Q: The target is the SbtR-like C-terminal domain-containing transcriptional regulator from Actinomycetes: MVESGIDAVAEAGPALGGSLPPGEALDRWIQRFAELLGTKRGLASALHSGDPAFAGLPDYFTSRLGPALEALLDAARADGAVRGDVDAEEVLHAITVLCRPVPGRGPEYNRRVVGVFVDGLRTRR

The starting binder is an antibody Fv: VH: DVQLQESGPSLVKPSQTLSLTCSVTGDSITNERWSWIRKFPGNRLEYMGYVSAGGRTYYNPSLKSRISITRDTSKNQYYLDLNSVTTEDTATYYCANLDRGYWGQGTLVTVSA VL: DIVLTQSPATLSVTPGNSVSLSCRASQSVYNFLHWYQQKSHESPRLLIKYAKKLESGIPSRFSGSGSGTDFTLSINSVETEDFGMYFCQQSLQKPYTFGGGTKLEIK

Predicted starting complex, target first:
């Protein structure tokens, strides 16, 4: 179930890239990625826990979502929509950290902070 | 006006390390991703790997045990080392920024005894 | 690895006529397909990125079409400067791969 959610988000990346302007495709994809992490409440924490019960999950997560994000980020950079000095690995890591549950806050808080991060990726010049 | 220029030896002996430098002008190498590509006799192109804006590397699995890509941000240069070369490594080597479509002029490296 | 198969291997054309070059991928690359031109003793020159987007400074007689597995580079009214090698390249899956090329030559 968790792996099929990861796969669905991964597969959505190239499809969005083929149908939307690159900056918009990246934004839409990151929102779906954040939704996955919010819907699977323990997923972000499990990815960082080191718990043997989840030993294969970080590699599976990275191997599926990393390439999708990289393709979208590459297209957005090539189009001038986002800054060139941020790697896909950095974005993937940042989103997973920002989506960890915060005591006393709901998923709307995480969504807002992810939104600020995504705004920071955009080229304004 | 981003420009890339490869430099290094044109002849390398088998079993040695092929070492090339790419000098980049007109932009900082910390702003983008920089690649090495080679073209074999017969016009076959092979993607070798990159160094990212953040300094992380990717290597083609076909070369992973032999390839190293490094950079010196103070010189705005990045480097290719290919270990244990054979005559099959004879090719024209290009440095490139594939996101922008910038390529160096290419440098022919011949591996011969 | 994603294999890109270009056809024909060689295409002879009289200047003024139009041509189409084919690139077929072994699996879908969506629109993550790019076209390069390479003339003798020159480096590759990006013509088309993301299947259809004409690169700045490239003449409008060049155009790209297709998605998924089948892609076409079209050159309307070929000029003498257009002769040379043409390669497709995919950027969906690492390692990135190139097609074997099509040589465009004067008939």
């Amino acid at each position: 179930m968790v792996e099929s959610g990861i796969d669905a988000v991964a597969e959505a990346g190239p499809a969005l890239g083929g149908s939307l302007p690159p900056g918009e495709a990246l934004d839409r994809w990151i929102q779906r990625f954040a939704e996955l992490l919010g819907t699977k409440r323990g997923l972000a924490s499990a990815l960082h826990s080191g718990d043997p019960a989840f030993a294969g999950l970080p590699d599976y997560f990275t191997s599926r979502l990393g390439p999708a994000l990289e393709a979208l980020l590459d297209a957005a950079r090539a189009d001038g929509a986002v800054r060139g000095d941020v790697d896909a690995e950095e974005v993937l890591h940042a989103i997973t950290v920002l989506c960890r549950p915060v005591p006393g806050r709901g998923p709307e808080y995480n969504r807002r902070v992810v939104g600020v991060f995504v705004d920071g990726l955009r080229t304004r010049r | 006006d981003v420009q890339l220029q490869e430099s290094g030896p044109s002849l390398v002996k088998p079993s040695q390390t092929l070492s090339l430098t790419c000098s980049v002008t007109g932009d900082s190498i910390t702003n983008e991703r920089w690649s090495w590509i080679r073209k074999f006799p017969g016009n076959r192109l092979e993607y070798m790997g990159y160094v990212s804006a953040g300094g992380r590397t990717y290597y083609n699995p076909s070369l992973k045990s032999r390839i190293s890509i490094t950079r010196d941000t103070s010189k705005n240069q990045y480097y290719l080392d290919l270990n244990s070369v054979t005559t099959e490594d004879t090719a024209t080597y290009y440095c490139a920024n594939l996101d922008r479509g910038y390529w160096g002029q290419g440098t022919l490296v011949t591996v011969s005894a | 690895d994603i294999v890109l198969t270009q056809s024909p291997a060689t295409l002879s054309v009289t200047p003024g006529n139009s041509v189409s070059l084919s690139c077929r991928a072994s699996q879908s690359v969506y629109n993550f397909l790019h076209w390069y031109q390479q003339k003798s003793h020159e480096s590759p020159r990006l013509l088309i990125k993301y299947a259809k987007k004409l690169e700045s400074g490239i003449p409008s007689r060049f155009s790209g079409s297709g998605s998924g597995t089948d892609f076409t580079l079209s050159i309307n009214s070929v000029e003498t400067e257009d002769f040379g090698m043409y390669f497709c390249q995919q950027s969906l899956q690492k390692p990135y791969t190139f097609g074997g090329g099509t040589k465009l030559e004067i008939k």

Where do they meet?

A: On an acidic surface of the target, spanning helical residues around P14 to P22 and E70 to D79, the G84 to D87 loop, and E89. All structures and binding changes here are computed, not measured. Numbering is sequential along each chain; antibody residues are marked heavy or light, and all others are the target's.

Q: The first variant combines heavy R56Y and light K94R. The arginine grazes D87 and E89, and the lysine forms a salt bridge with E70. Should this pair be avoided?

A: Yes, predicted binding drops sharply, and no reliable pose emerges. Tyrosine removes a positive charge beside acidic residues, and arginine may fit E70 differently from lysine, but their effects cannot be separated.

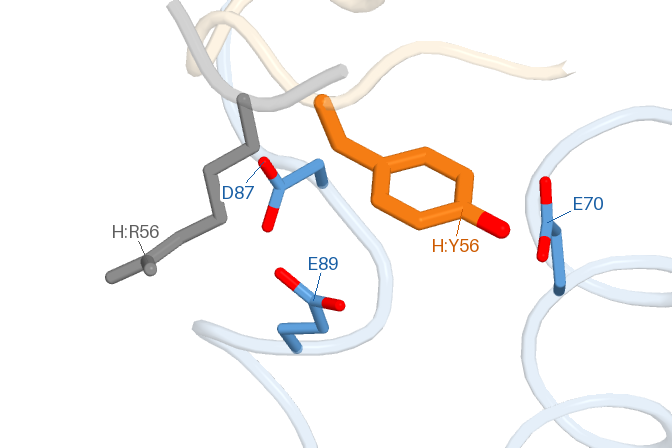
Heavy R56Y near target E70, D87 and E89, with the old side chain gray, the new one orange and target residues blue. Dashes in these pictures mark polar contacts in a single prediction; the text counts only contacts that most of the models share.

Q: Take heavy R56Y with heavy S52A and light Y50E. The serine hydrogen-bonds to D87, and light Y50 rests on A75, bonding to its backbone. Will the binder engage more strongly?

A: No, far less strongly in the prediction, with its placement uncertain. Alanine lacks the serine's hydroxyl, and glutamate brings negative charge toward an acidic surface; either could hurt.

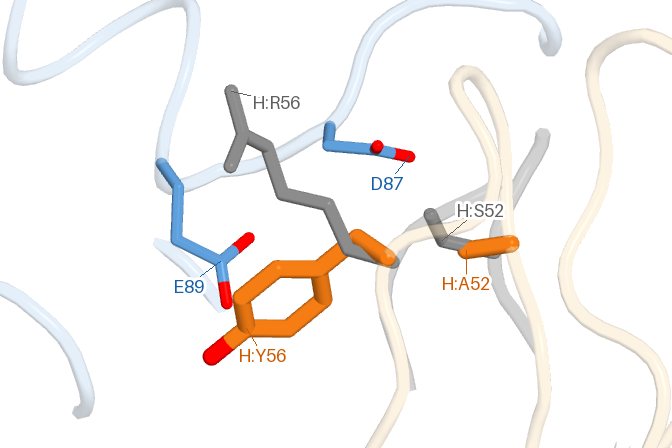
Heavy R56Y and S52A near target D87 and E89, overlaid on the parent's pose.

Q: Heavy N31 bonds backbone to backbone with D85. How would you describe the impact of heavy N31T together with heavy S52V?

A: Strongly negative, most likely, and no dependable complex is modelled. Valine cannot supply the serine's bond to D87, and both branched side chains may crowd the target's loop.

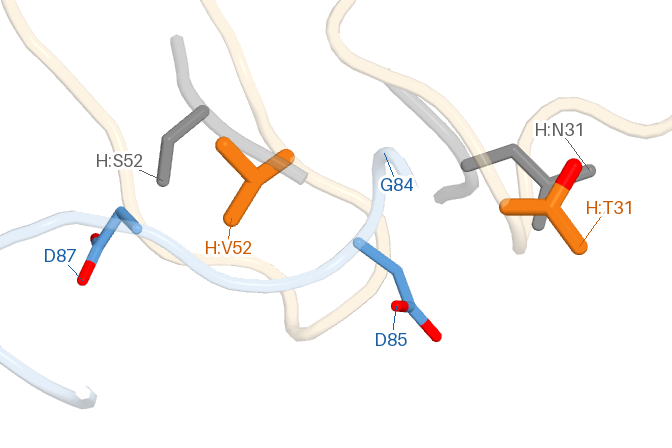
Heavy N31T and S52V beside target G84, D85 and D87.

Q: Next come heavy A53S and D99K with light Y50V and L92F. In the parent sequence, these positions respectively touch D85, pair with R77 while near D74, contact A75, and lie against P14. Does affinity improve?

A: No, predicted affinity falls steeply, leaving no trustworthy pose. Lysine might suit D74 but would face the positive R77, and valine gives up an aromatic surface. No single mutation can be blamed.

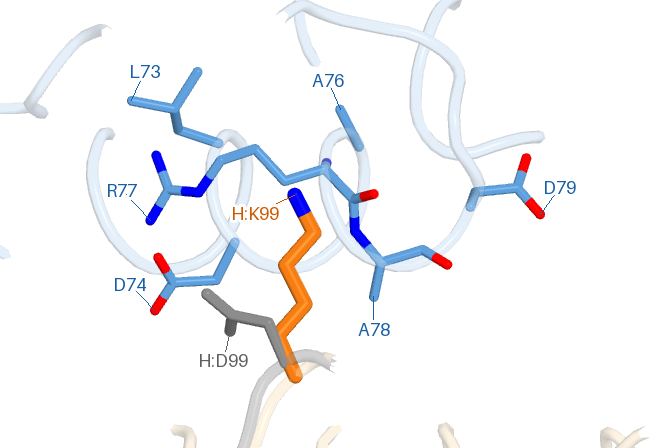
Heavy D99K near target D74, R77 and A78, overlaid on the parent's pose.

Q: Heavy G54 skims E90, and light F32 sits against P14 and A71. Do heavy G54R and light F32Y bring about stronger binding than the parent's?

A: No, modelled binding weakens. The pose is too uncertain to read, and the old contacts do not explain the loss.

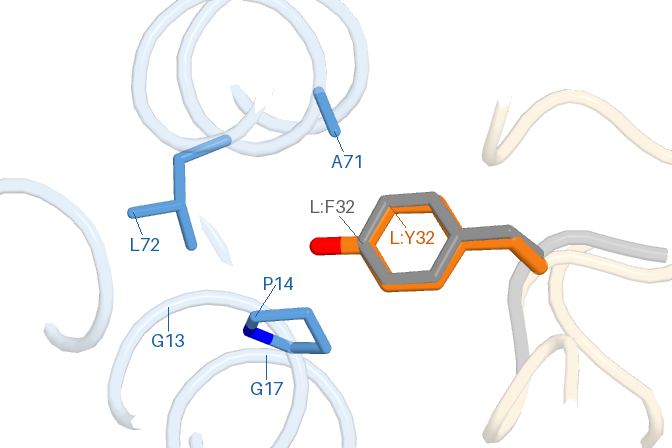
Light F32Y near target P14, A71 and L72.

Q: Light Y30 covers P14 and A15, while light N31 touches G18 and bonds to the G17 backbone. Do light Y30L and N31P, with heavy G54A, strengthen the hold?

A: No, it is expected to be much weaker, with no settled pose. Proline cannot donate the asparagine's hydrogen bond and may reshape the loop, while leucine offers P14 no flat ring.

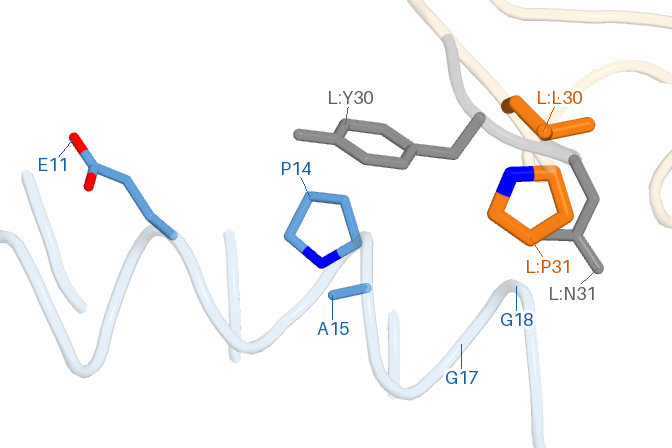
Light N31P and Y30L near target P14, A15, G17 and G18.

Q: Heavy L98 has no lasting target contact. Should heavy L98M be avoided when paired with light F32Y, at the ring touching P14 and A71?

A: No, the pair boosts predicted binding and becomes the parent sequence. Light Y32 stays against A71 and gains a hydrogen bond to its backbone, although light Y96 loses its bond to D74. Heavy M98 still makes no steady contact. The new hydroxyl plausibly helps, but the same mutation fared worse alongside heavy G54R, so its partner matters.

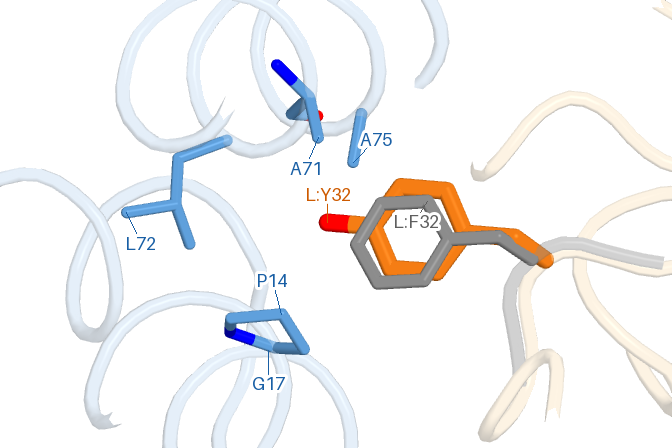
Light F32Y among target P14, A71 and A75.

Q: Consider heavy N31D, R33K, Y50T and A53G. The asparagine and alanine contact D85, the arginine forms salt bridges with E70 and D74, and the tyrosine bonds to E70. Will engagement be stronger?

A: No, it is predicted to be far weaker. Heavy K33 keeps the salt bridges, but heavy T50 and G53 lose touch with the target, and heavy D31 only brushes R77 and G84. Light Y32, K49 and Y50 also lose their bonds to the target's backbone. The shortened side chains probably leave the interface poorly supported.

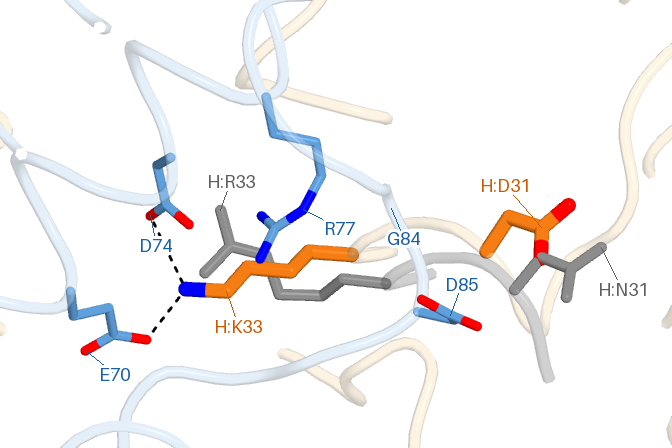
Heavy R33K and N31D near target E70, D74, R77, G84 and D85.

Q: What is the impact of heavy S52R and A53S with light Y30F, at residues contacting D87, D85, and the P14 and A15 patch, respectively?

A: Very negative, most likely, with no clear docking. Arginine complements D87 in charge, but may be too long for a spot where serine already reaches. The other mutations may contribute.

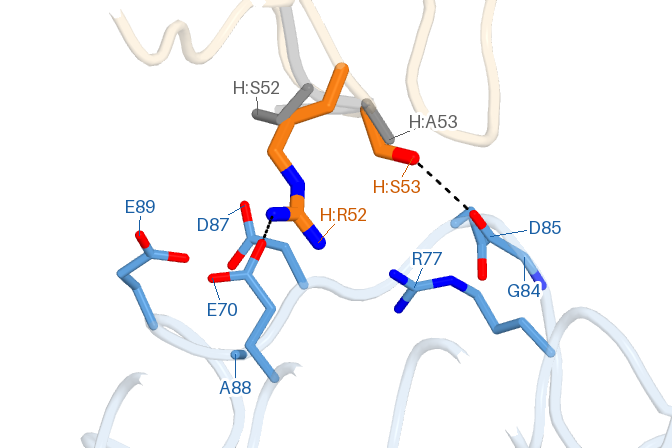
Heavy S52R and A53S near target D85, D87 and E89.

Q: Light N31 now only grazes G17 and G18, and light Y96 grazes D74. Do light N31K and Y96L improve affinity?

A: No, computed affinity drops heavily and the pose becomes unreliable. Such faint contacts do not explain that; these residues may help shape the binding loops.

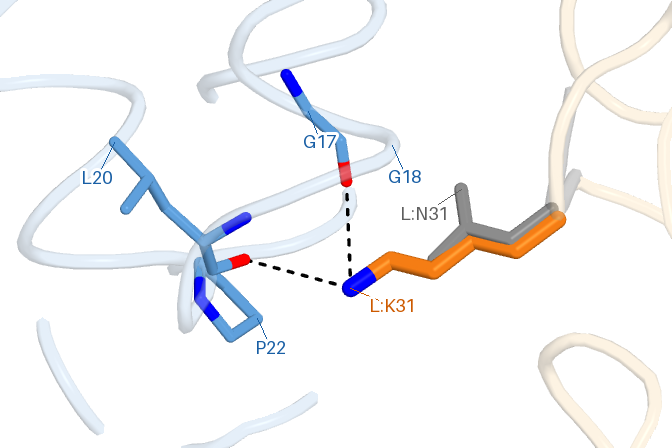
Light N31K near target G17, G18, L20 and P22.

Q: Now try heavy R33Q and G54N with light Y30K and Y32L. The arginine pairs with E70 and D74, the glycine skims D87, and the tyrosines contact P14 and A15, and A71, respectively. Does stronger binding result?

A: No, predicted binding weakens greatly, without a credible pose. Neutralizing heavy R33 removes its salt bridges, and both aromatic rings go at once, so several causes are plausible.

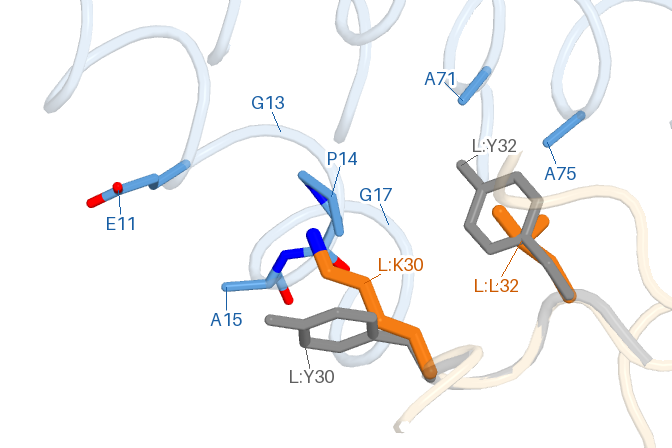
Light Y32L and Y30K near target P14, A15 and A71, overlaid on the parent's pose.

Q: Heavy E32 brushes G84, heavy G54 brushes D87, heavy D99 pairs with R77 while near D74, and heavy R100 now has no steady contact. Do heavy E32N, G54R, D99P and R100L strengthen the hold?

A: Yes, the modelled hold is stronger, and all of them enter the parent sequence. Heavy N32 hydrogen-bonds to R77, heavy P99 rests on A78, and heavy R54 forms a salt bridge with E90 while its backbone bonds to D87. Heavy L100 stays out of contact. The bonds from heavy N31, light Y32 and light K49 to the target's backbone are lost. Shedding acidic side chains near an acidic surface may help, though no mutation is isolated.

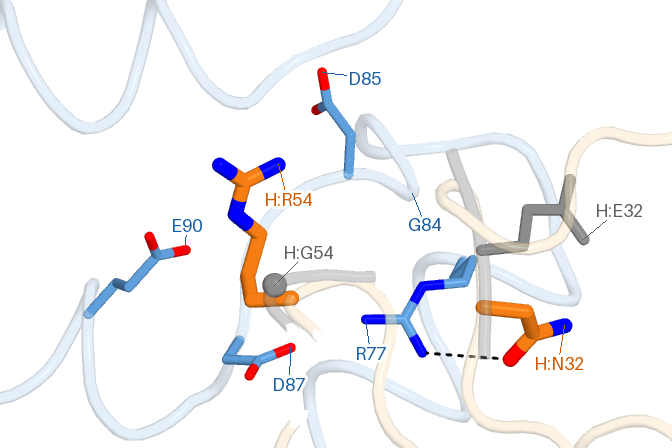
Heavy G54R and E32N near target R77, G84, D87 and E90.

Q: Light Y30 now lies against P14, and light Y50 against A75. Should light Y30V with Y50V be avoided?

A: Yes, predicted binding drops. Light V30 still touches P14, but light V50 leaves A75 and merely skims G17 and G18. Heavy Y50 loses its bond to E70, while heavy N32 gains a backbone bond with G84. Valine seems too small to stand in for these rings.

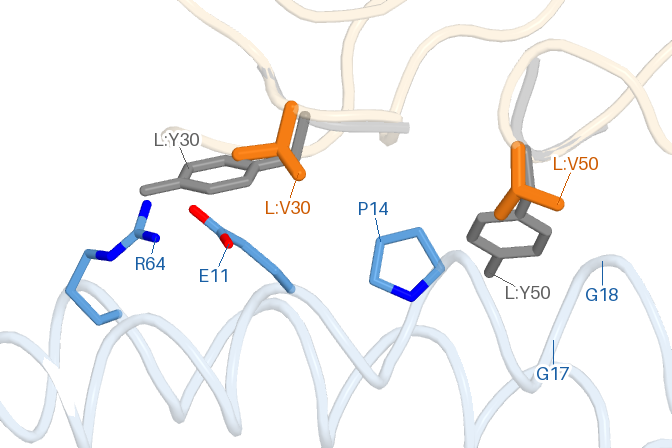
Light Y30V and Y50V near target P14, G17 and G18, with the parent overlaid on the new pose.

Q: Light K53 now lightly touches L20 and P22, and light K94 pairs with E70. Will light K53W and K94H make engagement stronger?

A: No, it is computed to be weaker. Tryptophan only brushes G17 and G18, and histidine only brushes E70. Being shorter than lysine and mostly uncharged, histidine fails to keep the salt bridge, a likely cost.

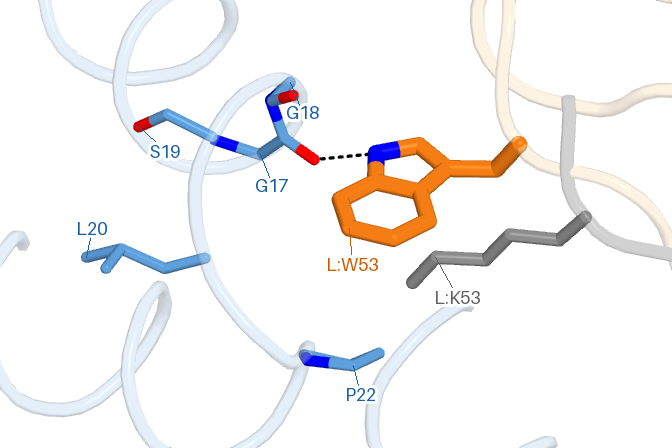
Light K53W near target G17, G18, L20 and P22.

Q: Heavy R33 pairs with E70 and D74 but lies near the positive R77; heavy R54 contacts D87 and E90; light Y30 touches P14. What is the impact of heavy R33K and R54G with light Y30F?

A: Positive, most likely, and this becomes the parent sequence. Heavy K33 keeps the salt bridges without the close approach to R77. Heavy G54 gives up E90 but retains the backbone bond to D87. Light F30 covers both P14 and A15, though light Y32 leaves P14. Heavy N31 and N32 gain bonds to the backbone of the G84 and D85 stretch. Less repulsion and a better-seated loop could explain the gain. Heavy R33K and light Y30F each appeared in poorer variants too, so context matters.

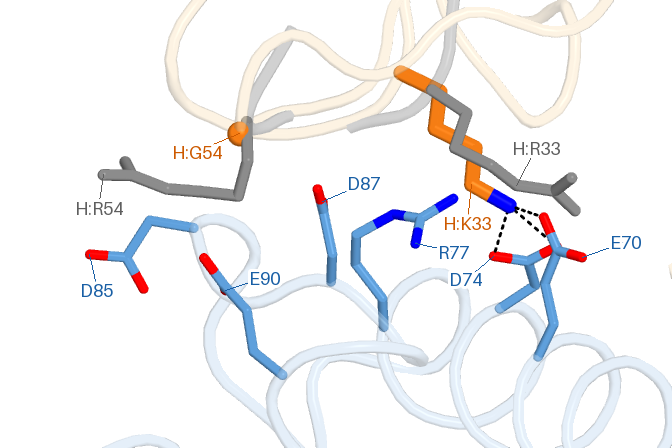
Heavy R33K and R54G near target E70, D74, R77, D87 and E90.

Q: Heavy T30 skims G84 and D85, and heavy G54 bonds to D87. Light Y32 bonds to A71 and touches A75, and light Y50 contacts A75 and A78. Do heavy T30K and G54F with light Y32G and Y50E improve affinity?

A: No, predicted affinity falls sharply, and no convincing pose remains. Stripping both rings from the alanine-rich helix and adding negative charge probably costs much of the fit.

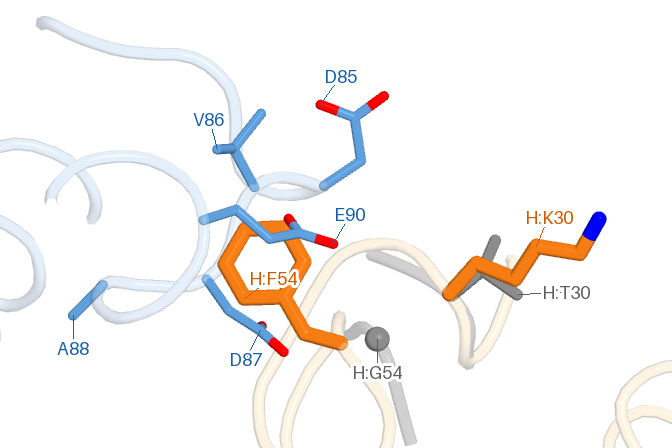
Heavy G54F and T30K near target D85, D87 and E90, overlaid on the parent's pose.

Q: Which design is best overall?

A: The one carrying heavy E32N, R33K, L98M, D99P and R100L with light Y30F and F32Y. It has a confidently modelled interface and is predicted to bind far better than the start: VH: DVQLQESGPSLVKPSQTLSLTCSVTGDSITNNKWSWIRKFPGNRLEYMGYVSAGGRTYYNPSLKSRISITRDTSKNQYYLDLNSVTTEDTATYYCANMPLGYWGQGTLVTVSA VL: DIVLTQSPATLSVTPGNSVSLSCRASQSVFNYLHWYQQKSHESPRLLIKYAKKLESGIPSRFSGSGSGTDFTLSINSVETEDFGMYFCQQSLQKPYTFGGGTKLEIK

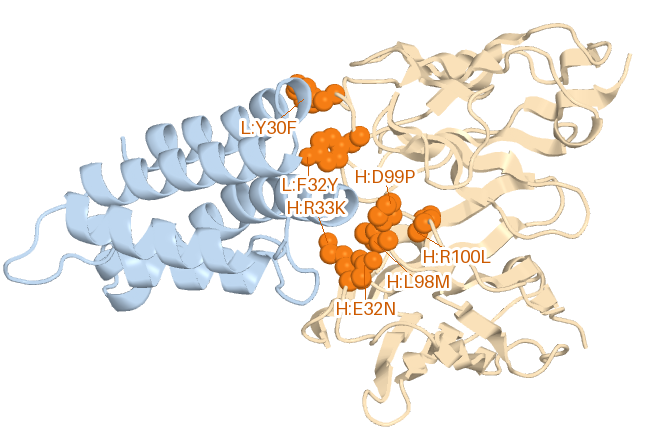
The final complex, with the target pale blue, the binder pale orange and side chains that differ from the start as orange spheres.

Q: What does this target want from a binder?

A: The predictions favor positive side chains facing its acids: heavy K33 at E70 and D74, light K94 at E70, light K53 at D79, and heavy R56 at E89. They favor aromatic rings on its small nonpolar residues: light F30 on P14 and A15, light Y32 on A71 and A75, and light Y50 on A75 and A78.

Hydrogen bonds complete the modelled fit. Heavy N31 and N32 hold the G84 and D85 backbone and R77, heavy Y50 reaches E70, and compact heavy S52, A53 and G54 meet D87.

Although mutations were only assessed in groups, the predictions argue against trading those rings for small or charged residues, replacing heavy S52 or light K94, and adding negative charge against this acidic face.